# An antibody Fv against the sulfur carrier protein ThiS

The surface of bacterial ThiS covered by this antibody Fv was a patch of strands and connecting loops, with small hydrophobic side chains lying near exposed backbone and acidic residues.

Target sequence: MSTITVNGEPRETASLTVRDLLRNEGFDPDRRGLAVALNGAVVPRKQWNETSVQAGDDVEIVKPFSGG

Starting design: VH: EVQLVESGAEVKKPGASVKVSCKASGYTFTQYNLHWVRQAPGQRLEWMGWILPLVGYAKYSQKFQDRVTITRDTSASTAYMELSSLRSEDTAIYYCARLLLVPSEATGQLYATGFAYWGQGTLVTVSS VL: QSALTQPASVSGSPGQSITISCTGTSSNIGASDSVSWFQQHPGKAPKLMLYDVSKRPSGVSSRFSGSKSGNTASLTISGLQAEDEADYYCSSKLPSYTFVFGGGTKLTVL

All structures and outcomes here were computed, so each change in binding is a prediction and not a measurement. Binder residues carry a VH or VL label and are numbered sequentially along each chain; unlabelled residues belong to ThiS. Each variant was compared with the working design, the best one so far.

## 1. VH position 112

Tyrosine in place of VH Ala112 was a large predicted loss for binding. In CDR-H3, the alanine had rested against Gly40 and made a backbone-to-backbone hydrogen bond with Asn39. The variant could not be placed reliably on ThiS, but such a close approach probably left no room for a ring.

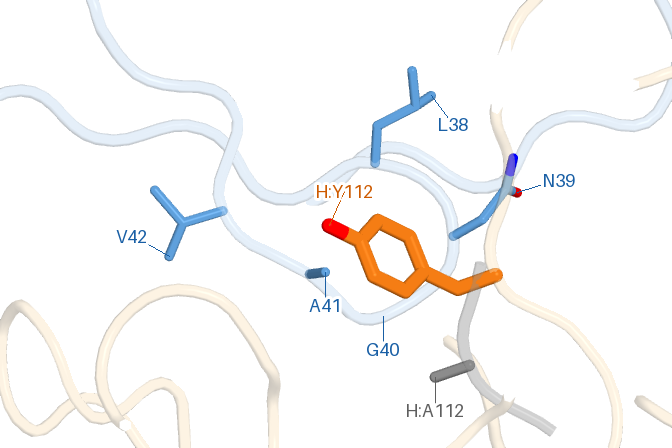
Tyrosine in place of VH Ala112 near Asn39 and Gly40, with the old side chain gray, the new one orange and target residues blue. Here and below, any dashes link polar atoms that lie close in one sampled model; the description keeps to bonds found in a majority of the models.

## 2. VH position 56 and VL position 95

The way I read the prediction, serine in place of VH Gly56 with alanine in place of VL Pro95 was a loss for binding. The glycine had no consistent target contact, whereas the proline, in CDR-L3, lay against Thr5 and Gly8. The new pose was uncertain. Losing the proline's packing and rigidity may have mattered, though serine could also have disturbed CDR-H2.

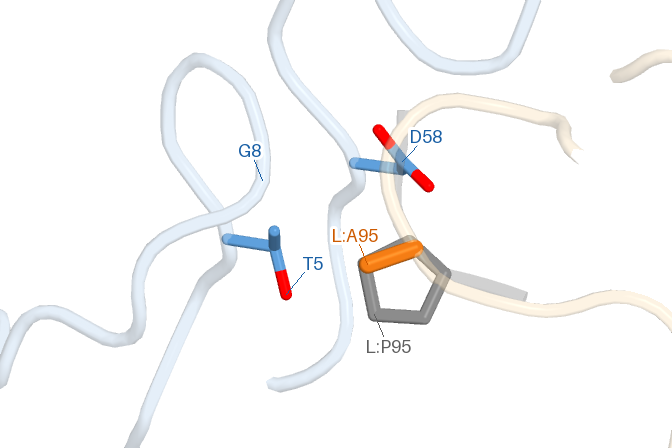
Alanine in place of VL Pro95, with Thr5, Gly8 and Asp58.

## 3. VL position 95

Valine in place of VL Pro95 appeared detrimental to predicted binding, and gave no dependable pose. Valine is similar in size but does not restrain the backbone as proline does. With the alanine result, this suggested that the ring helped shape the loop against Thr5 and Gly8.

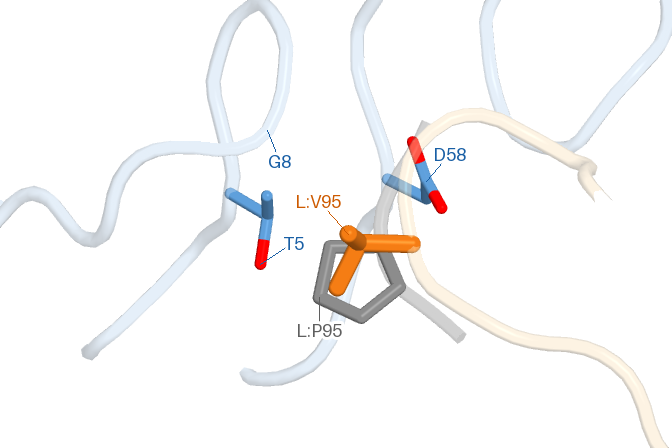
Valine in place of VL Pro95, with Thr5, Gly8 and Asp58.

## 4. VH positions 55 and 58

In this binder, aspartate in place of VH Val55 with leucine in place of VH Ala58 sharply reduced predicted binding. The valine had touched Ala35, while the alanine had no regular partner. The complex was left unresolved. Pressing a charge against a nonpolar patch is usually costly, but the bulkier leucine might have contributed too.

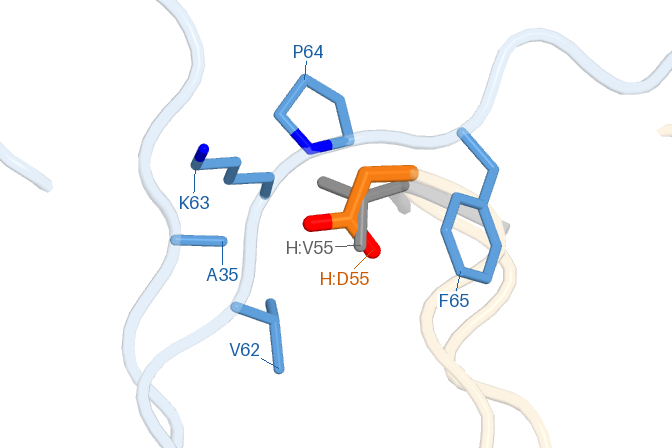
Aspartate in place of VH Val55, overlaid on the earlier design's pose near Ala35 and Val62.

## 5. VH positions 52 and 111

Valine in place of VH Leu52 with serine in place of VH Tyr111 was a large predicted loss for binding. The leucine had leaned on Val42 and the tyrosine on Asn39. No clear pose emerged, but both substitutions shortened side chains, plausibly leaving gaps at two sites.

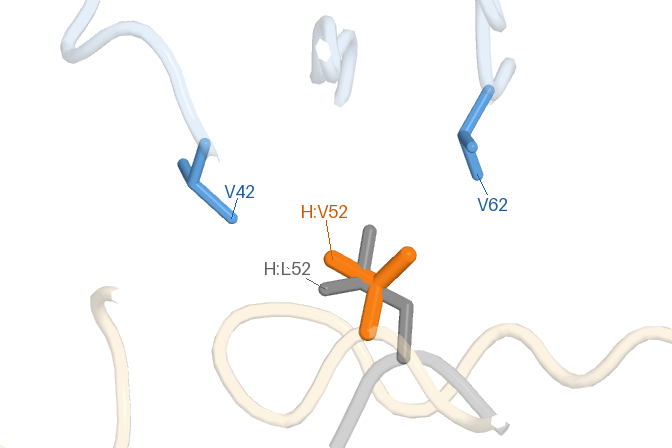
Valine in place of VH Leu52, with Val42 and Val62.

## 6. VL position 96

As I see it, glutamate in place of VL Ser96 was a major loss for modelled binding. The serine had hydrogen-bonded to Glu60 and the Gly8 backbone, and through its own backbone to Asp58. Although the new arrangement was uncertain, a longer, negative side chain would likely crowd this site and repel both acids.

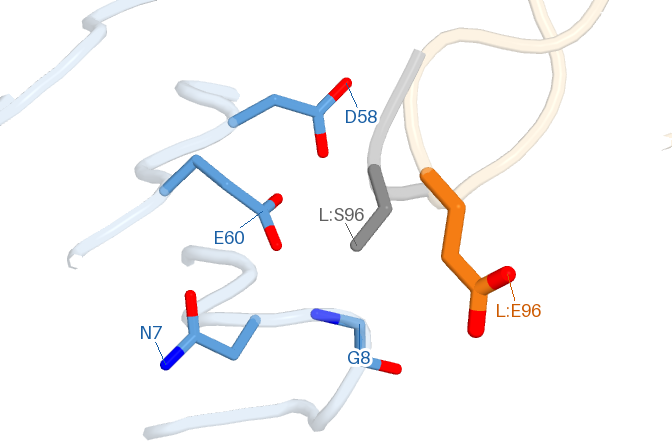
Glutamate in place of VL Ser96, with Gly8, Asp58 and Glu60.

## 7. VL positions 96 and 97

Glutamine in place of VL Ser96 with phenylalanine in place of VL Tyr97 appeared highly detrimental to predicted binding, leaving no trustworthy pose. The tyrosine had packed against Asn39, Gly40 and Asp58, hydrogen-bonding to the Asn39 backbone and, through its own backbone, to Asp58. Phenylalanine lacks its hydroxyl, and glutamine, though neutral, may have been too long for the serine's site. The two effects could not be separated.

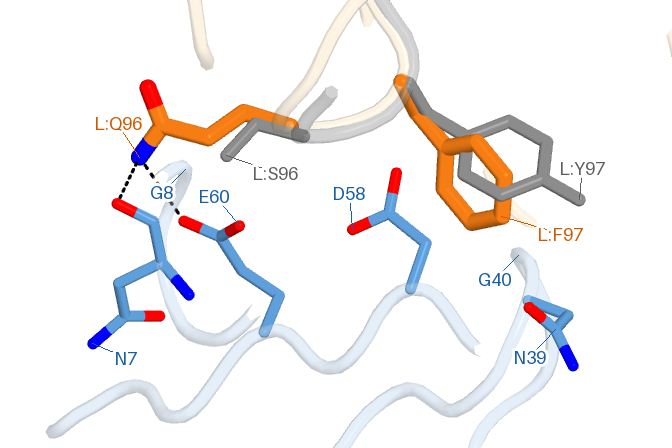
Glutamine in place of VL Ser96 and phenylalanine in place of VL Tyr97, with Gly8, Asn39, Asp58 and Glu60.

## 8. VH position 110 and VL position 93

In this binder, tryptophan in place of VH Leu110 with serine in place of VL Lys93 greatly reduced predicted binding. The leucine had made no lasting contact, but the lysine had formed a salt bridge with Asp58, which serine cannot do. Without a reliable pose, disruption of CDR-H3 by tryptophan remained equally possible.

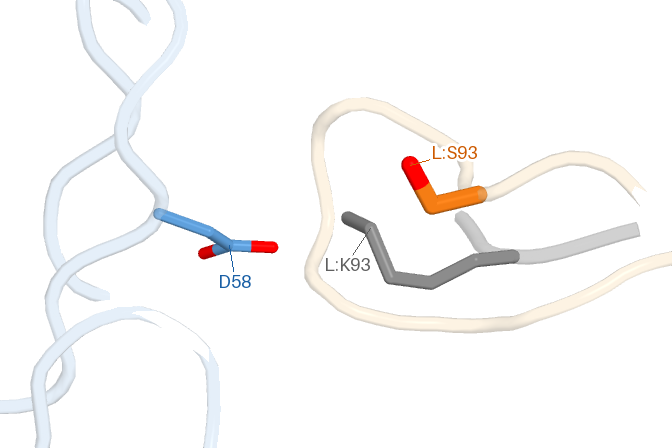
Serine in place of VL Lys93, with Asp58.

## 9. VL position 97

Asparagine in place of VL Tyr97 was a predicted loss for binding. Its placement was uncertain. Asparagine can form hydrogen bonds, but it probably lacked the reach and broad face with which tyrosine had covered Asn39, Gly40 and Asp58.

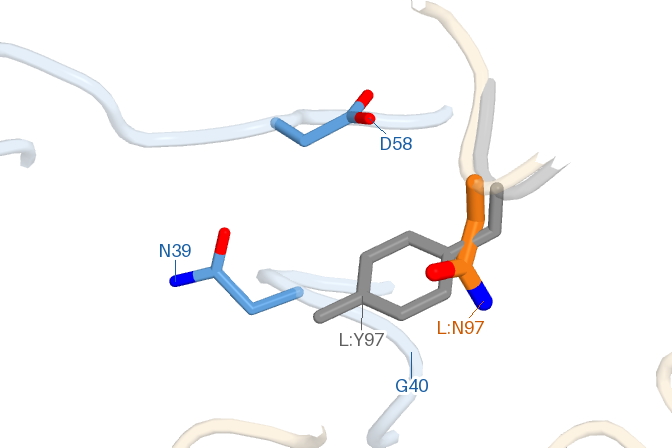
Asparagine in place of VL Tyr97, with Asn39, Gly40 and Asp58.

## 10. VH positions 52 and 57

The way I read the prediction, threonine in place of VH Leu52 with isoleucine in place of VH Tyr57 was a large loss for binding. The original residues had covered Val42 and Val62, respectively. No convincing pose was found; the smaller, beta-branched replacements may have covered these valines poorly, though neither was tested alone.

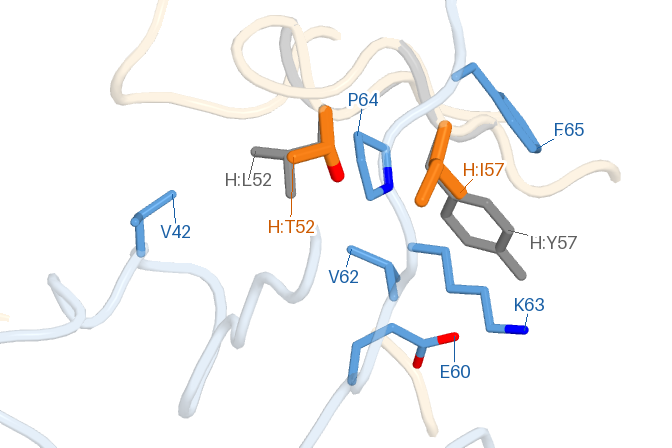
Threonine in place of VH Leu52 and isoleucine in place of VH Tyr57, overlaid on the earlier design's pose near Val42 and Val62.

## 11. VH position 109

Arginine in place of VH Gln109 appeared beneficial to predicted binding. The glutamine had only grazed Leu38, Thr51 and Ser52. Arginine lay against Leu38, hydrogen-bonded to the Ser52 backbone and formed a salt bridge with Asp57. Its long stem and positive tip seemingly suited a spot with hydrophobic and acidic neighbours. This variant became the working design.

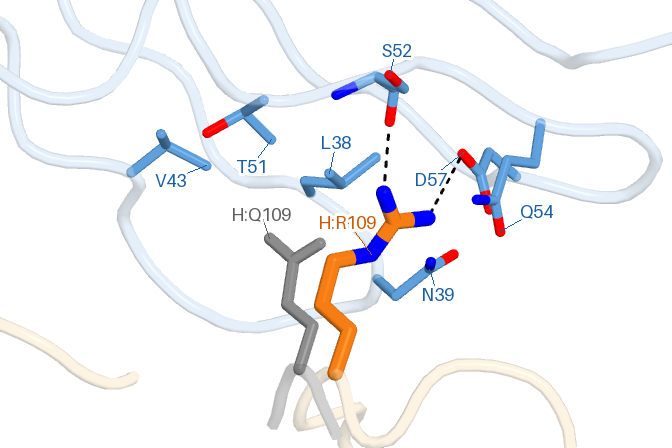
Arginine in place of VH Gln109, with Leu38, Ser52 and Asp57.

## 12. VH position 30

In this binder, methionine in place of VH Thr30 reduced predicted binding. Both residues, in CDR-H1, made only marginal contact with Val42, so the contacts did not explain the decline.

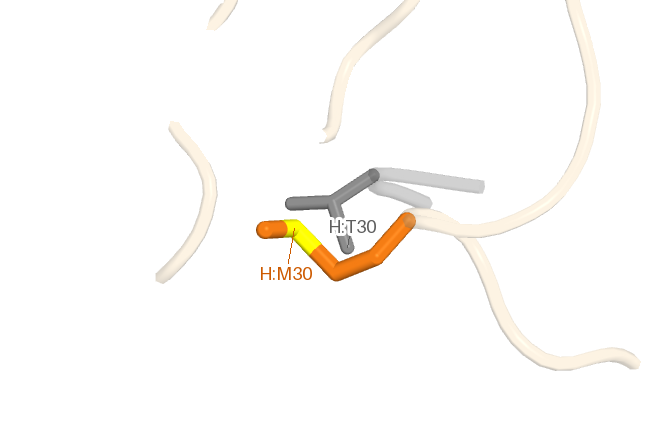
Methionine in place of VH Thr30, with no target residue close enough to be drawn.

## 13. VH position 111 and VL position 97

Tryptophan in place of VH Tyr111 with isoleucine in place of VL Tyr97 was a predicted loss for binding. Tryptophan packed against Asn39, which VH Tyr111 only brushed in the working design, and VH Arg109 gained contact with Gln54. Isoleucine still touched Asn39 and Asp58 but lost the Gly40 contact and the hydrogen bond to the Asn39 backbone. The salt bridge from VL Lys93 to Asp58 also disappeared. These losses presumably outweighed the added packing.

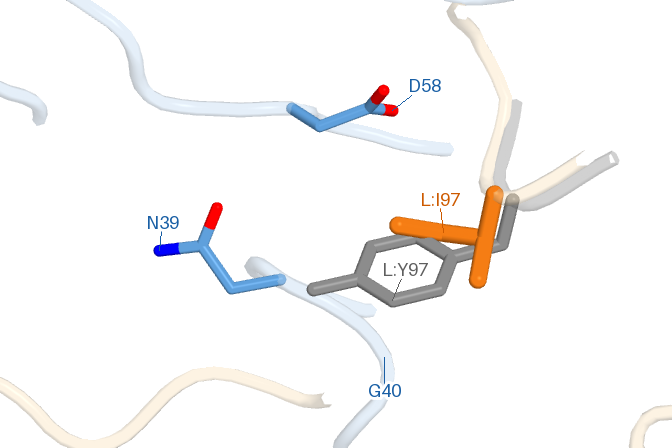
Isoleucine in place of VL Tyr97, with Asn39, Gly40 and Asp58.

## 14. VH position 57

As I see it, leucine in place of VH Tyr57 was a loss for modelled binding. Leucine kept the contact with Val62 and VH Tyr32 gained one with Ala41, but VH Val55 lost its hold on Ala35. The aromatic ring may have helped seat CDR-H2 in a way that neither leucine nor the earlier isoleucine could.

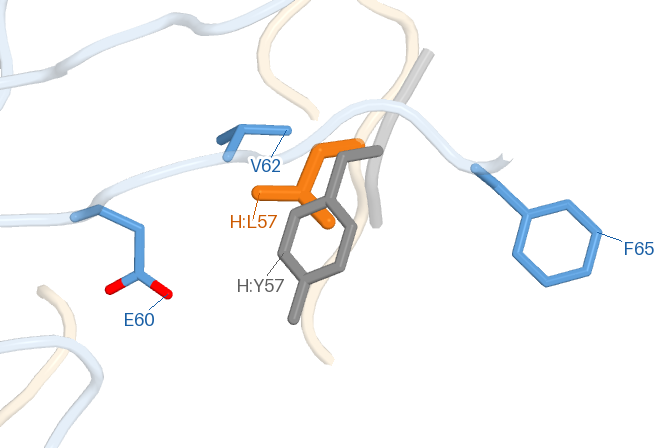
Leucine in place of VH Tyr57, with Glu60, Val62 and Phe65.

## 15. VH positions 33 and 54

Leucine in place of VH Asn33 with phenylalanine in place of VH Leu54 appeared highly beneficial to predicted binding. The asparagine had scarcely reached Gly40, whereas the new leucine packed against it. Phenylalanine kept the old contact with Val42 and added Ala35. Elsewhere, VH Tyr32 met Ala41, and VL Tyr97 regained its backbone hydrogen bond to Asp58. Fuller nonpolar coverage was the likely reason, though the credit could not be divided. Both substitutions were kept.

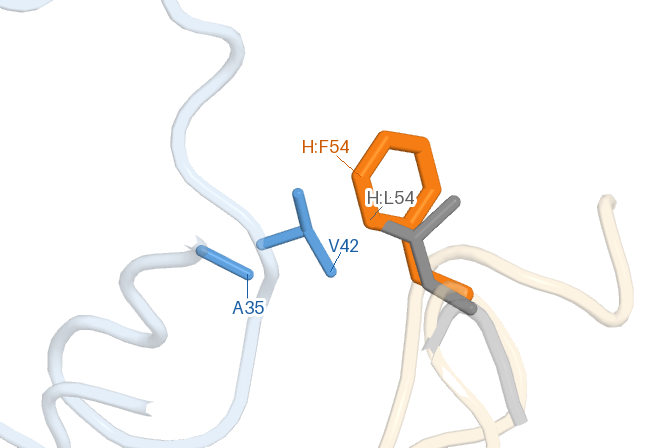
Phenylalanine in place of VH Leu54, with Ala35 and Val42.

## What ThiS wants from a binder

The best design carried VH Leu33, Phe54 and Arg109. It had a confidently modelled interface and was predicted to bind far better than the starting design.

Final design: VH: EVQLVESGAEVKKPGASVKVSCKASGYTFTQYLLHWVRQAPGQRLEWMGWILPFVGYAKYSQKFQDRVTITRDTSASTAYMELSSLRSEDTAIYYCARLLLVPSEATGRLYATGFAYWGQGTLVTVSS VL: QSALTQPASVSGSPGQSITISCTGTSSNIGASDSVSWFQQHPGKAPKLMLYDVSKRPSGVSSRFSGSKSGNTASLTISGLQAEDEADYYCSSKLPSYTFVFGGGTKLTVL

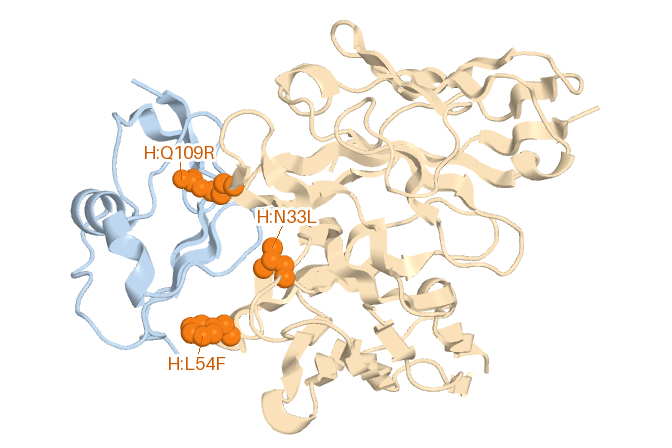
The whole final complex, with ThiS pale blue, the binder pale orange and the side chains that differ from the start as orange spheres.

The predictions favored ample hydrophobic cover over Ala35, Val42 and Val62, supplied by VH Leu52, Phe54, Val55 and Tyr57. Around Asn39 and Gly40, they favored a small residue at VH 112, leucine at VH 33 (tested only alongside VH Phe54), and the ring and hydroxyl of VL Tyr97. The acids were met by positive side chains: Asp57 by VH Arg109, Asp58 by VL Lys93, and Glu60 by VH Lys59, which was never varied. Beside Gly8, rigid VL Pro95 and small, polar VL Ser96 were preferred.

The predictions argued against bulk at VH 112, long or acidic side chains at VL 96, and replacing VL Pro95, VL Tyr97 or VH Tyr57. Less certainly, because the evidence came from paired substitutions, they discouraged shortening VH Leu52, putting a charge at VH 55 and removing the one at VL 93.